# Replacements in a helical minibinder against an actinomycete cysteine hydrolase

The starting design was a 68-residue minibinder that laid two helices against a helix-and-loop patch of its target, a cysteine hydrolase from Actinomycetes. All structures and outcomes here were computationally predicted, and none was verified by experiment.

Target sequence: MPGTALLEIDFQGWIVALVDDPAVVTRAERVRVAQRARGAHLFCLRYLDADGGERGDPRSAEARFIPALAPPADALVLSKSGRDAFDDPDLETNLRIRGVAHVVLTGLLTDHGVLHAARSAHRLGFEVTVIADACRSDTAANHDAGLRALTSLGAHVR

Starting design: MTPVEKLKGRVFKGFVKEERRIIKEMEESGLYTEEDVKAMREVFLGIYKEALEFFAKAEKREAKARGE

On the binder's first helix, Lys8 and Phe12 lay against target Ile97, with Phe12 also reaching Arg96. Lys13 formed a salt bridge with target Asp90, and Val16 rested on Glu92 and Thr93. Binder Glu19 sat near the like charge of Glu92, while Arg20 formed a salt bridge with that same glutamate, touched Pro89 and hydrogen-bonded to the backbone of Phe86.

On the second helix, Arg41 lay along target Arg123 and Leu124, hydrogen-bonding to the Arg123 backbone despite the neighboring positive charge. Tyr48 met target Arg96, and Leu52 met Ile97.

Each candidate was built from the best design so far, called the parent, and compared with it.

## Lys8Tyr and Lys13His

The first candidate, Lys8Tyr with Lys13His, was predicted to be deleterious. It could not be placed on the target with confidence, and the parent was kept. Lys8 had touched target Ile97 and Lys13 had paired with Asp90. Shorter-reaching or stiffer rings may have substituted poorly for these flexible, charged chains, though the two effects could not be separated.

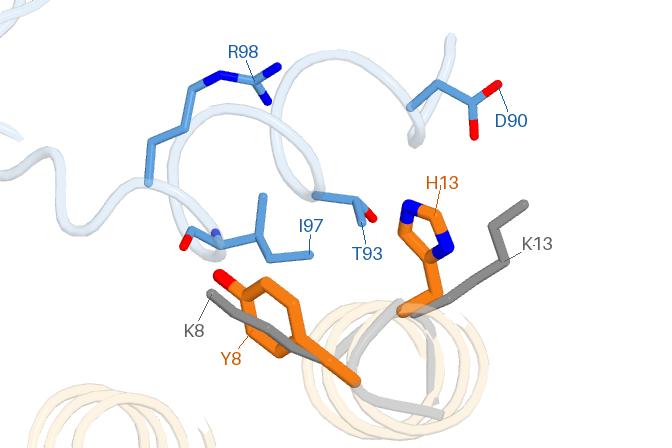
Lys8Tyr and Lys13His are laid onto the parent's pose near target Asp90, Thr93, Ile97 and Arg98, with old side chains gray, new ones orange and target residues blue. The close-ups each come from a single predicted structure, whose polar contacts are dashed; the text counts only contacts that most of the models share.

## Val16Phe and Arg41Met

The calculation disfavored Val16Phe combined with Arg41Met, and the pair was dropped. No reliable binding mode emerged. Phenylalanine added bulk where valine had fitted against target Glu92 and Thr93, and methionine could not make arginine's hydrogen bond to the Arg123 backbone. Either could have mattered.

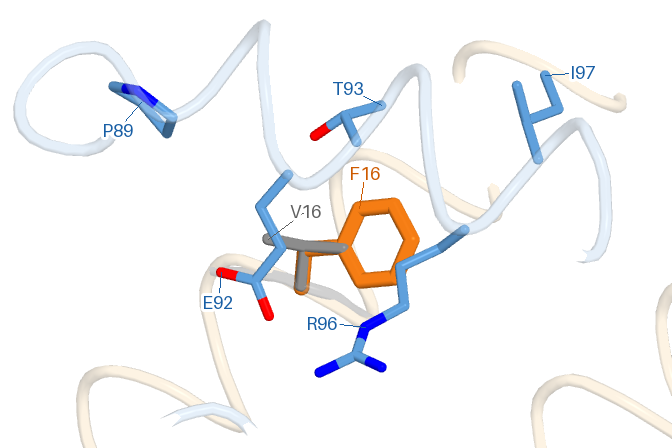
Val16Phe is superimposed on the parent's pose beside target Glu92, Thr93 and Arg96.

## Phe12Leu

Phe12Leu was predicted to be strongly beneficial, and this candidate became the parent. Leucine kept the hydrophobic contact with target Ile97 but no longer reached Arg96. Elsewhere, binder Lys13 settled against Thr93, Leu52 left Ile97, and Arg41 lost both its backbone hydrogen bond and its close approach to the charge of Arg123. The smaller side chain may have let the helices seat differently, but these mixed changes did not clearly account for so large a gain.

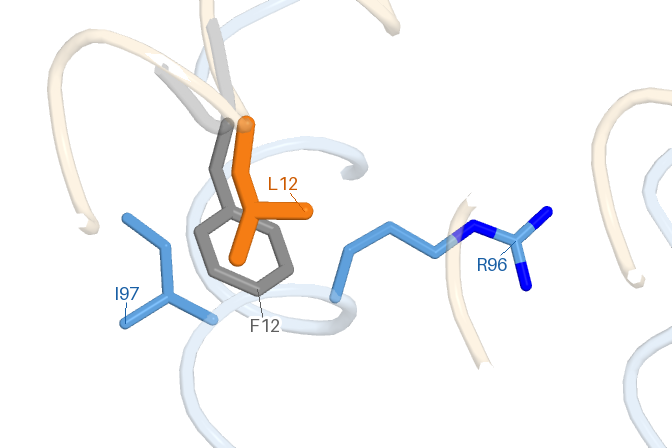
Phe12Leu is shown with target Arg96 and Ile97.

## Glu19Arg

Glu19Arg was heavily disfavored by the calculation. The complex lost its well-defined pose, so the glutamate stayed. Reversing a charge next to target Glu92 might have been expected to help, but target Arg96 and binder Arg20 were also nearby. Another positive charge may have crowded or repelled them.

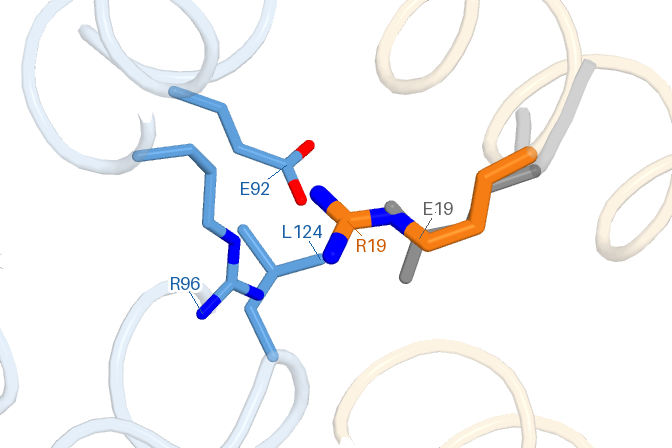
Glu19Arg is laid onto the parent's pose near target Glu92, Arg96 and Leu124.

## Leu12Ile and Tyr48Asp

Together, Leu12Ile and Tyr48Asp were predicted to be strongly deleterious and were not kept. Isoleucine touched both target Ile97 and Arg96, but aspartate made no lasting contact where tyrosine had lain against Arg96. Binder Leu45 and Leu52 came away from target Gly125 and Gly99, and Arg41 again approached the charge of Arg123. A short carboxylate probably could not replace the broad ring, although the isoleucine may have contributed.

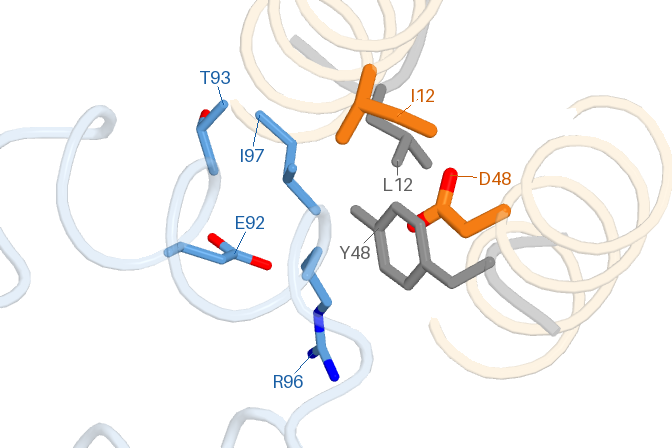
Leu12Ile and Tyr48Asp are shown with target Glu92, Thr93, Arg96 and Ile97.

## Val16Phe

On its own, Val16Phe was strongly disfavored, and valine was retained. As when it accompanied Arg41Met, the binder's position became uncertain. Valine sat directly against the target helix at Glu92 and Thr93, and the likeliest reading was that this spot had no room for a phenyl ring.

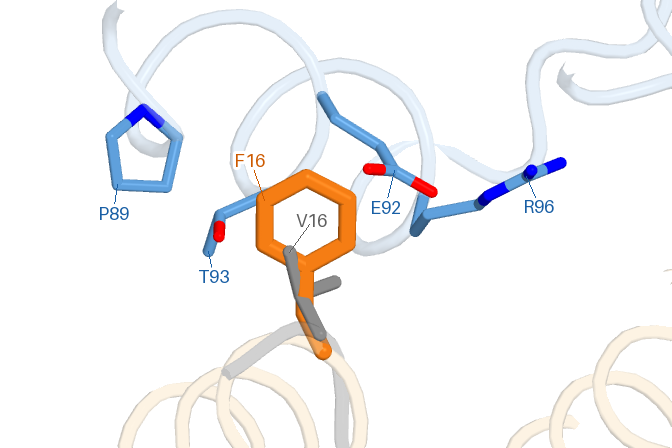
Val16Phe is modelled on the parent's pose among target Pro89, Glu92, Thr93 and Arg96.

## Glu50Ala

The calculation favored Glu50Ala, which joined Leu12 in the new parent. Neither residue at this second-helix position made a persistent contact with the target, so the interface offered no explanation. Alanine's high helix propensity may have steadied the binder itself.

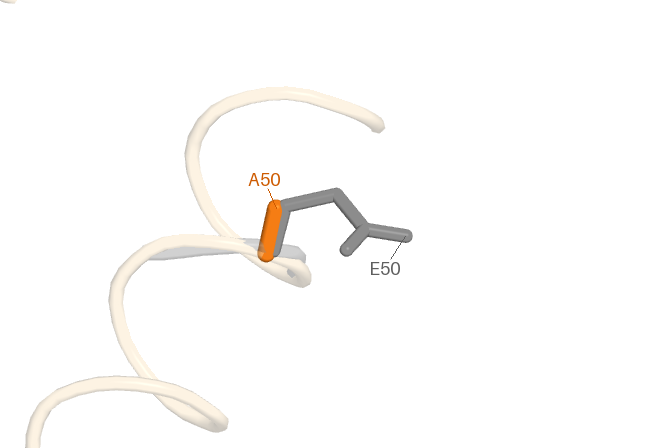
Glu50Ala is shown with no target residue close enough to be drawn.

## Glu19Met and Leu45Val

A candidate carrying Glu19Met and Leu45Val was predicted to be highly deleterious. It had no dependable pose and was set aside. Methionine removed the like charge beside target Glu92, while valine, shorter and less suited to helices, replaced a leucine that had touched Gly125. The cause could not be assigned, but again removing Glu19 had brought no evident benefit.

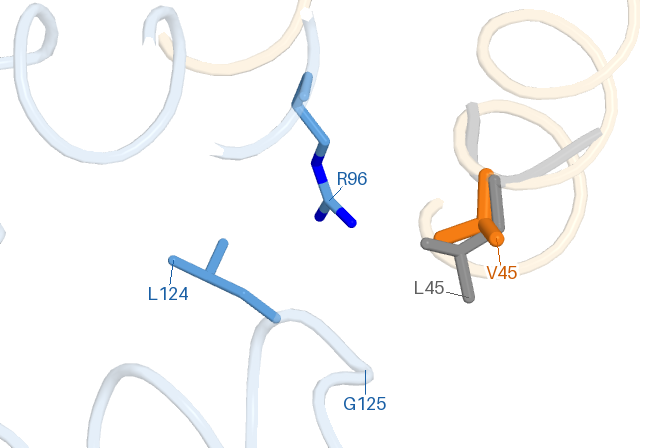
Leu45Val is laid onto the parent's pose near target Arg96, Leu124 and Gly125.

## Lys13Arg

Lys13Arg was predicted to be neutral, leaving the parent unchanged. Arginine kept lysine's contact with target Thr93 and added a salt bridge to Asp90. Such an ion pair, if exposed to water, may barely repay the cost of desolvating and ordering its partners.

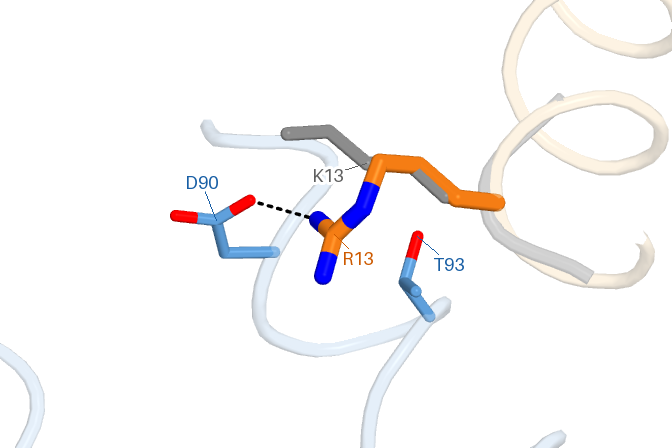
Lys13Arg is shown beside target Asp90 and Thr93.

## Arg41Lys

Arg41Lys was sharply disfavored by the calculation and was discarded. Arginine had lain against target Arg123, whereas with lysine the binder could not be reliably positioned. Since the charge was conserved, the guanidinium group itself seemed to matter. Its flat face can stack against another arginine, and it offers more hydrogen-bond donors than lysine's amine.

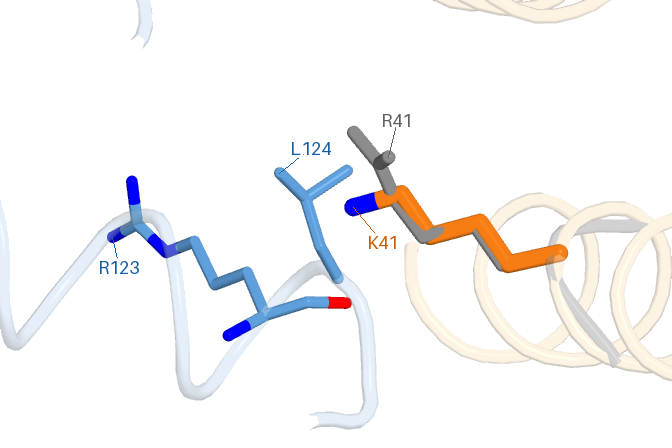
Arg41Lys is superimposed on the parent's pose next to target Arg123 and Leu124.

## Leu45Gln

The calculation was indifferent to Leu45Gln, and leucine stayed. It had touched target Gly125, while glutamine only grazed Leu124 and Gly125. Tolerance of a polar residue of similar size suggested that this position contributed little hydrophobic burial.

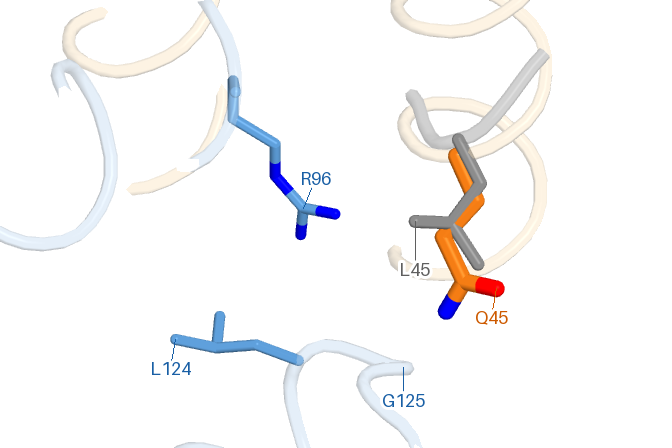
Leu45Gln is shown near target Arg96, Leu124 and Gly125.

## Lys8Gln and Leu52Phe

Pairing Lys8Gln with Leu52Phe was predicted to be very deleterious. The candidate found no convincing placement and was not carried forward. In the parent, Lys8 both touched target Ile97 and hydrogen-bonded to its backbone, and Leu52 lay against Gly99. Glutamine might have fallen short of that backbone, or phenylalanine might have crowded the glycine loop.

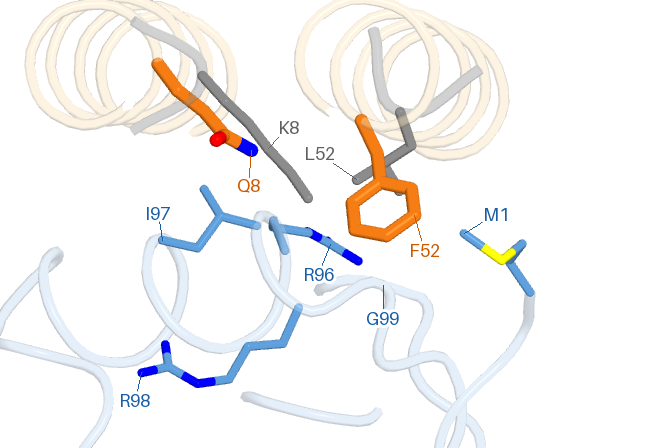
Leu52Phe and Lys8Gln are shown near target Arg96, Ile97, Arg98 and Gly99.

## Leu12Phe and Phe15Leu

Leu12Phe with Phe15Leu was favored by the calculation, and both passed into the new parent. The restored Phe12 spanned target Arg96 and Ile97, binder Leu52 regained Ile97, and Lys13 drew back from Thr93. Position 15 made no stable target contact before or after.

Because leucine had earlier been much preferred at position 12, the choice there appeared to depend on context. A smaller residue about one turn along the helix may have helped accommodate the ring, but neither replacement was tested alone in this parent.

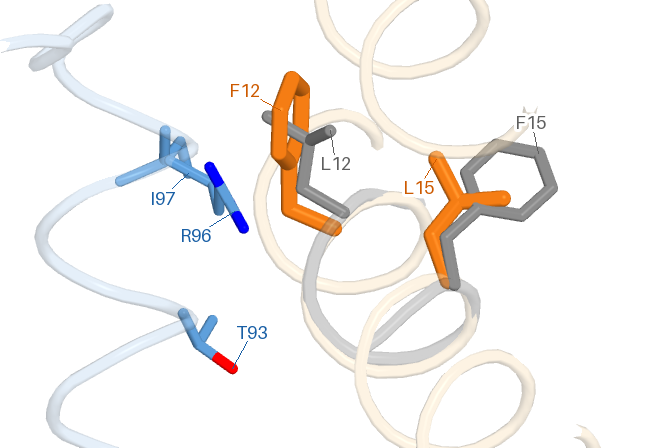
Leu12Phe and Phe15Leu are shown with target Thr93, Arg96 and Ile97.

## Leu45Phe and Tyr48Gln

Leu45Phe and Tyr48Gln, made together, were strongly disfavored and were left out. Leucine had brushed target Arg96, Leu124 and Gly125, but phenylalanine held no steady contact. Glutamine still reached Arg96, while binder Leu52 lost Gly99. Merely touching Arg96 may not match the cation–π interaction that tyrosine can offer, though added bulk at position 45 could also have been responsible.

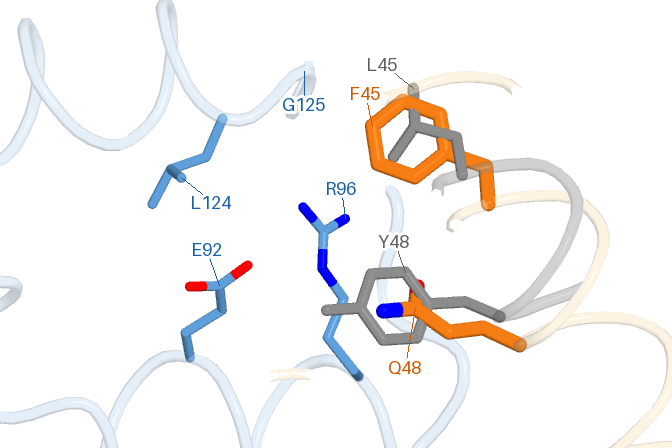
Tyr48Gln and Leu45Phe are shown with target Glu92, Arg96, Leu124 and Gly125.

## Lys8Met and Lys13Thr

The combination of Lys8Met and Lys13Thr was predicted to be deleterious, so both lysines remained. Methionine preserved the contact with target Ile97, and threonine skimmed Thr93 just as lysine had. The contacts therefore did not explain the result. Lost positive charge or threonine's lower helix propensity were possible causes.

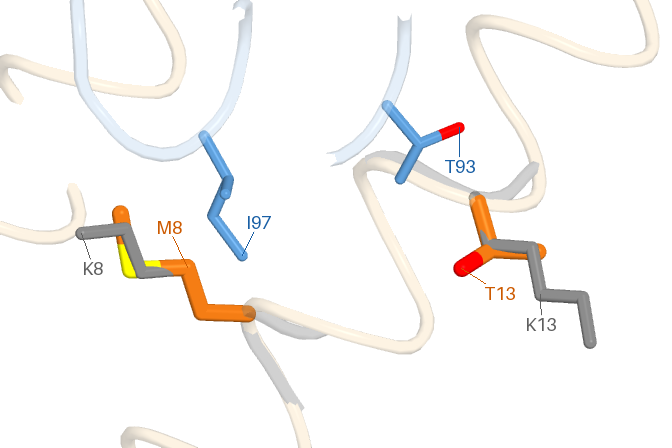
Lys8Met and Lys13Thr are shown beside target Thr93 and Ile97.

## Phe12Asp and Leu52Glu

The calculation strongly disfavored Phe12Asp with Leu52Glu. The pose became unreliable, and the parent stood. Phe12 had covered target Arg96 and Ile97, and Leu52 had covered Ile97 and Gly99. Placing carboxylates around that isoleucine probably exchanged hydrophobic packing for a desolvation penalty that Arg96 could not offset.

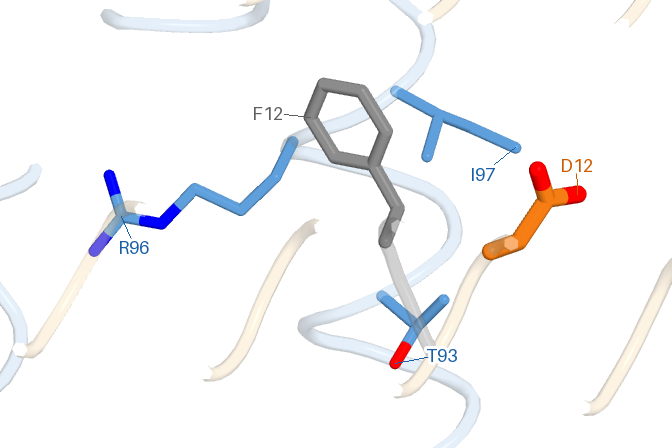
Phe12Asp is laid onto the parent's pose near target Thr93, Arg96 and Ile97.

## What this target wants from a binder

The best design came from the Leu12Phe and Phe15Leu candidate. It had a confidently modelled interface and was strongly favored over the start. With position 12 back to phenylalanine, its only net replacements were Phe15Leu and Glu50Ala, neither in steady contact with the target.

Final design: MTPVEKLKGRVFKGLVKEERRIIKEMEESGLYTEEDVKAMREVFLGIYKAALEFFAKAEKREAKARGE

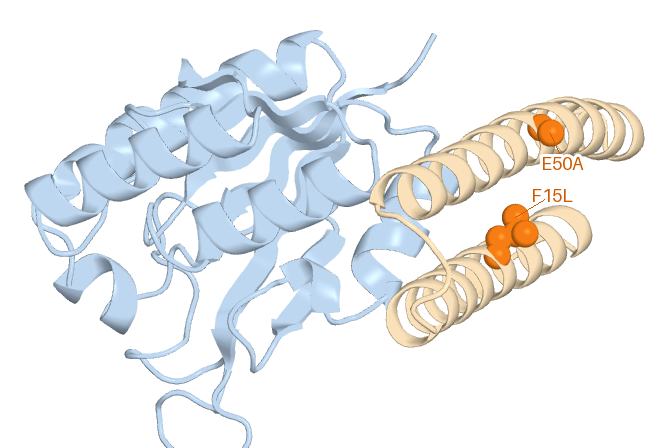
The final complex is shown with the target pale blue, the binder pale orange and the side chains that differ from the start as orange spheres.

The predictions favored nonpolar cover for target Ile97, supplied by phenylalanine or leucine at binder position 12 depending on context, by Leu52, and by the aliphatic stem of Lys8. They favored a compact valine at position 16, against Glu92 and Thr93, and arginine specifically at position 41, which in the final model touched Arg123 and hydrogen-bonded to its backbone. Tyr48 against Arg96 also looked worth keeping, although it was only replaced alongside other changes, as were Lys8 and Leu52.

Binder Arg20 was never varied. In the final model it paired with target Glu92, touched Pro89 and hydrogen-bonded to the backbones of Phe86 and Asp87. Positions 13 and 45 allowed some latitude, accepting arginine and glutamine without predicted gain.

The calculations argued against a bulky ring at position 16, lysine at 41, acidic residues around target Ile97, and reversing the charge of Glu19 simply because it neighbored Glu92. Overall, they favored preserving the contact residues and adjusting the helices that carried them.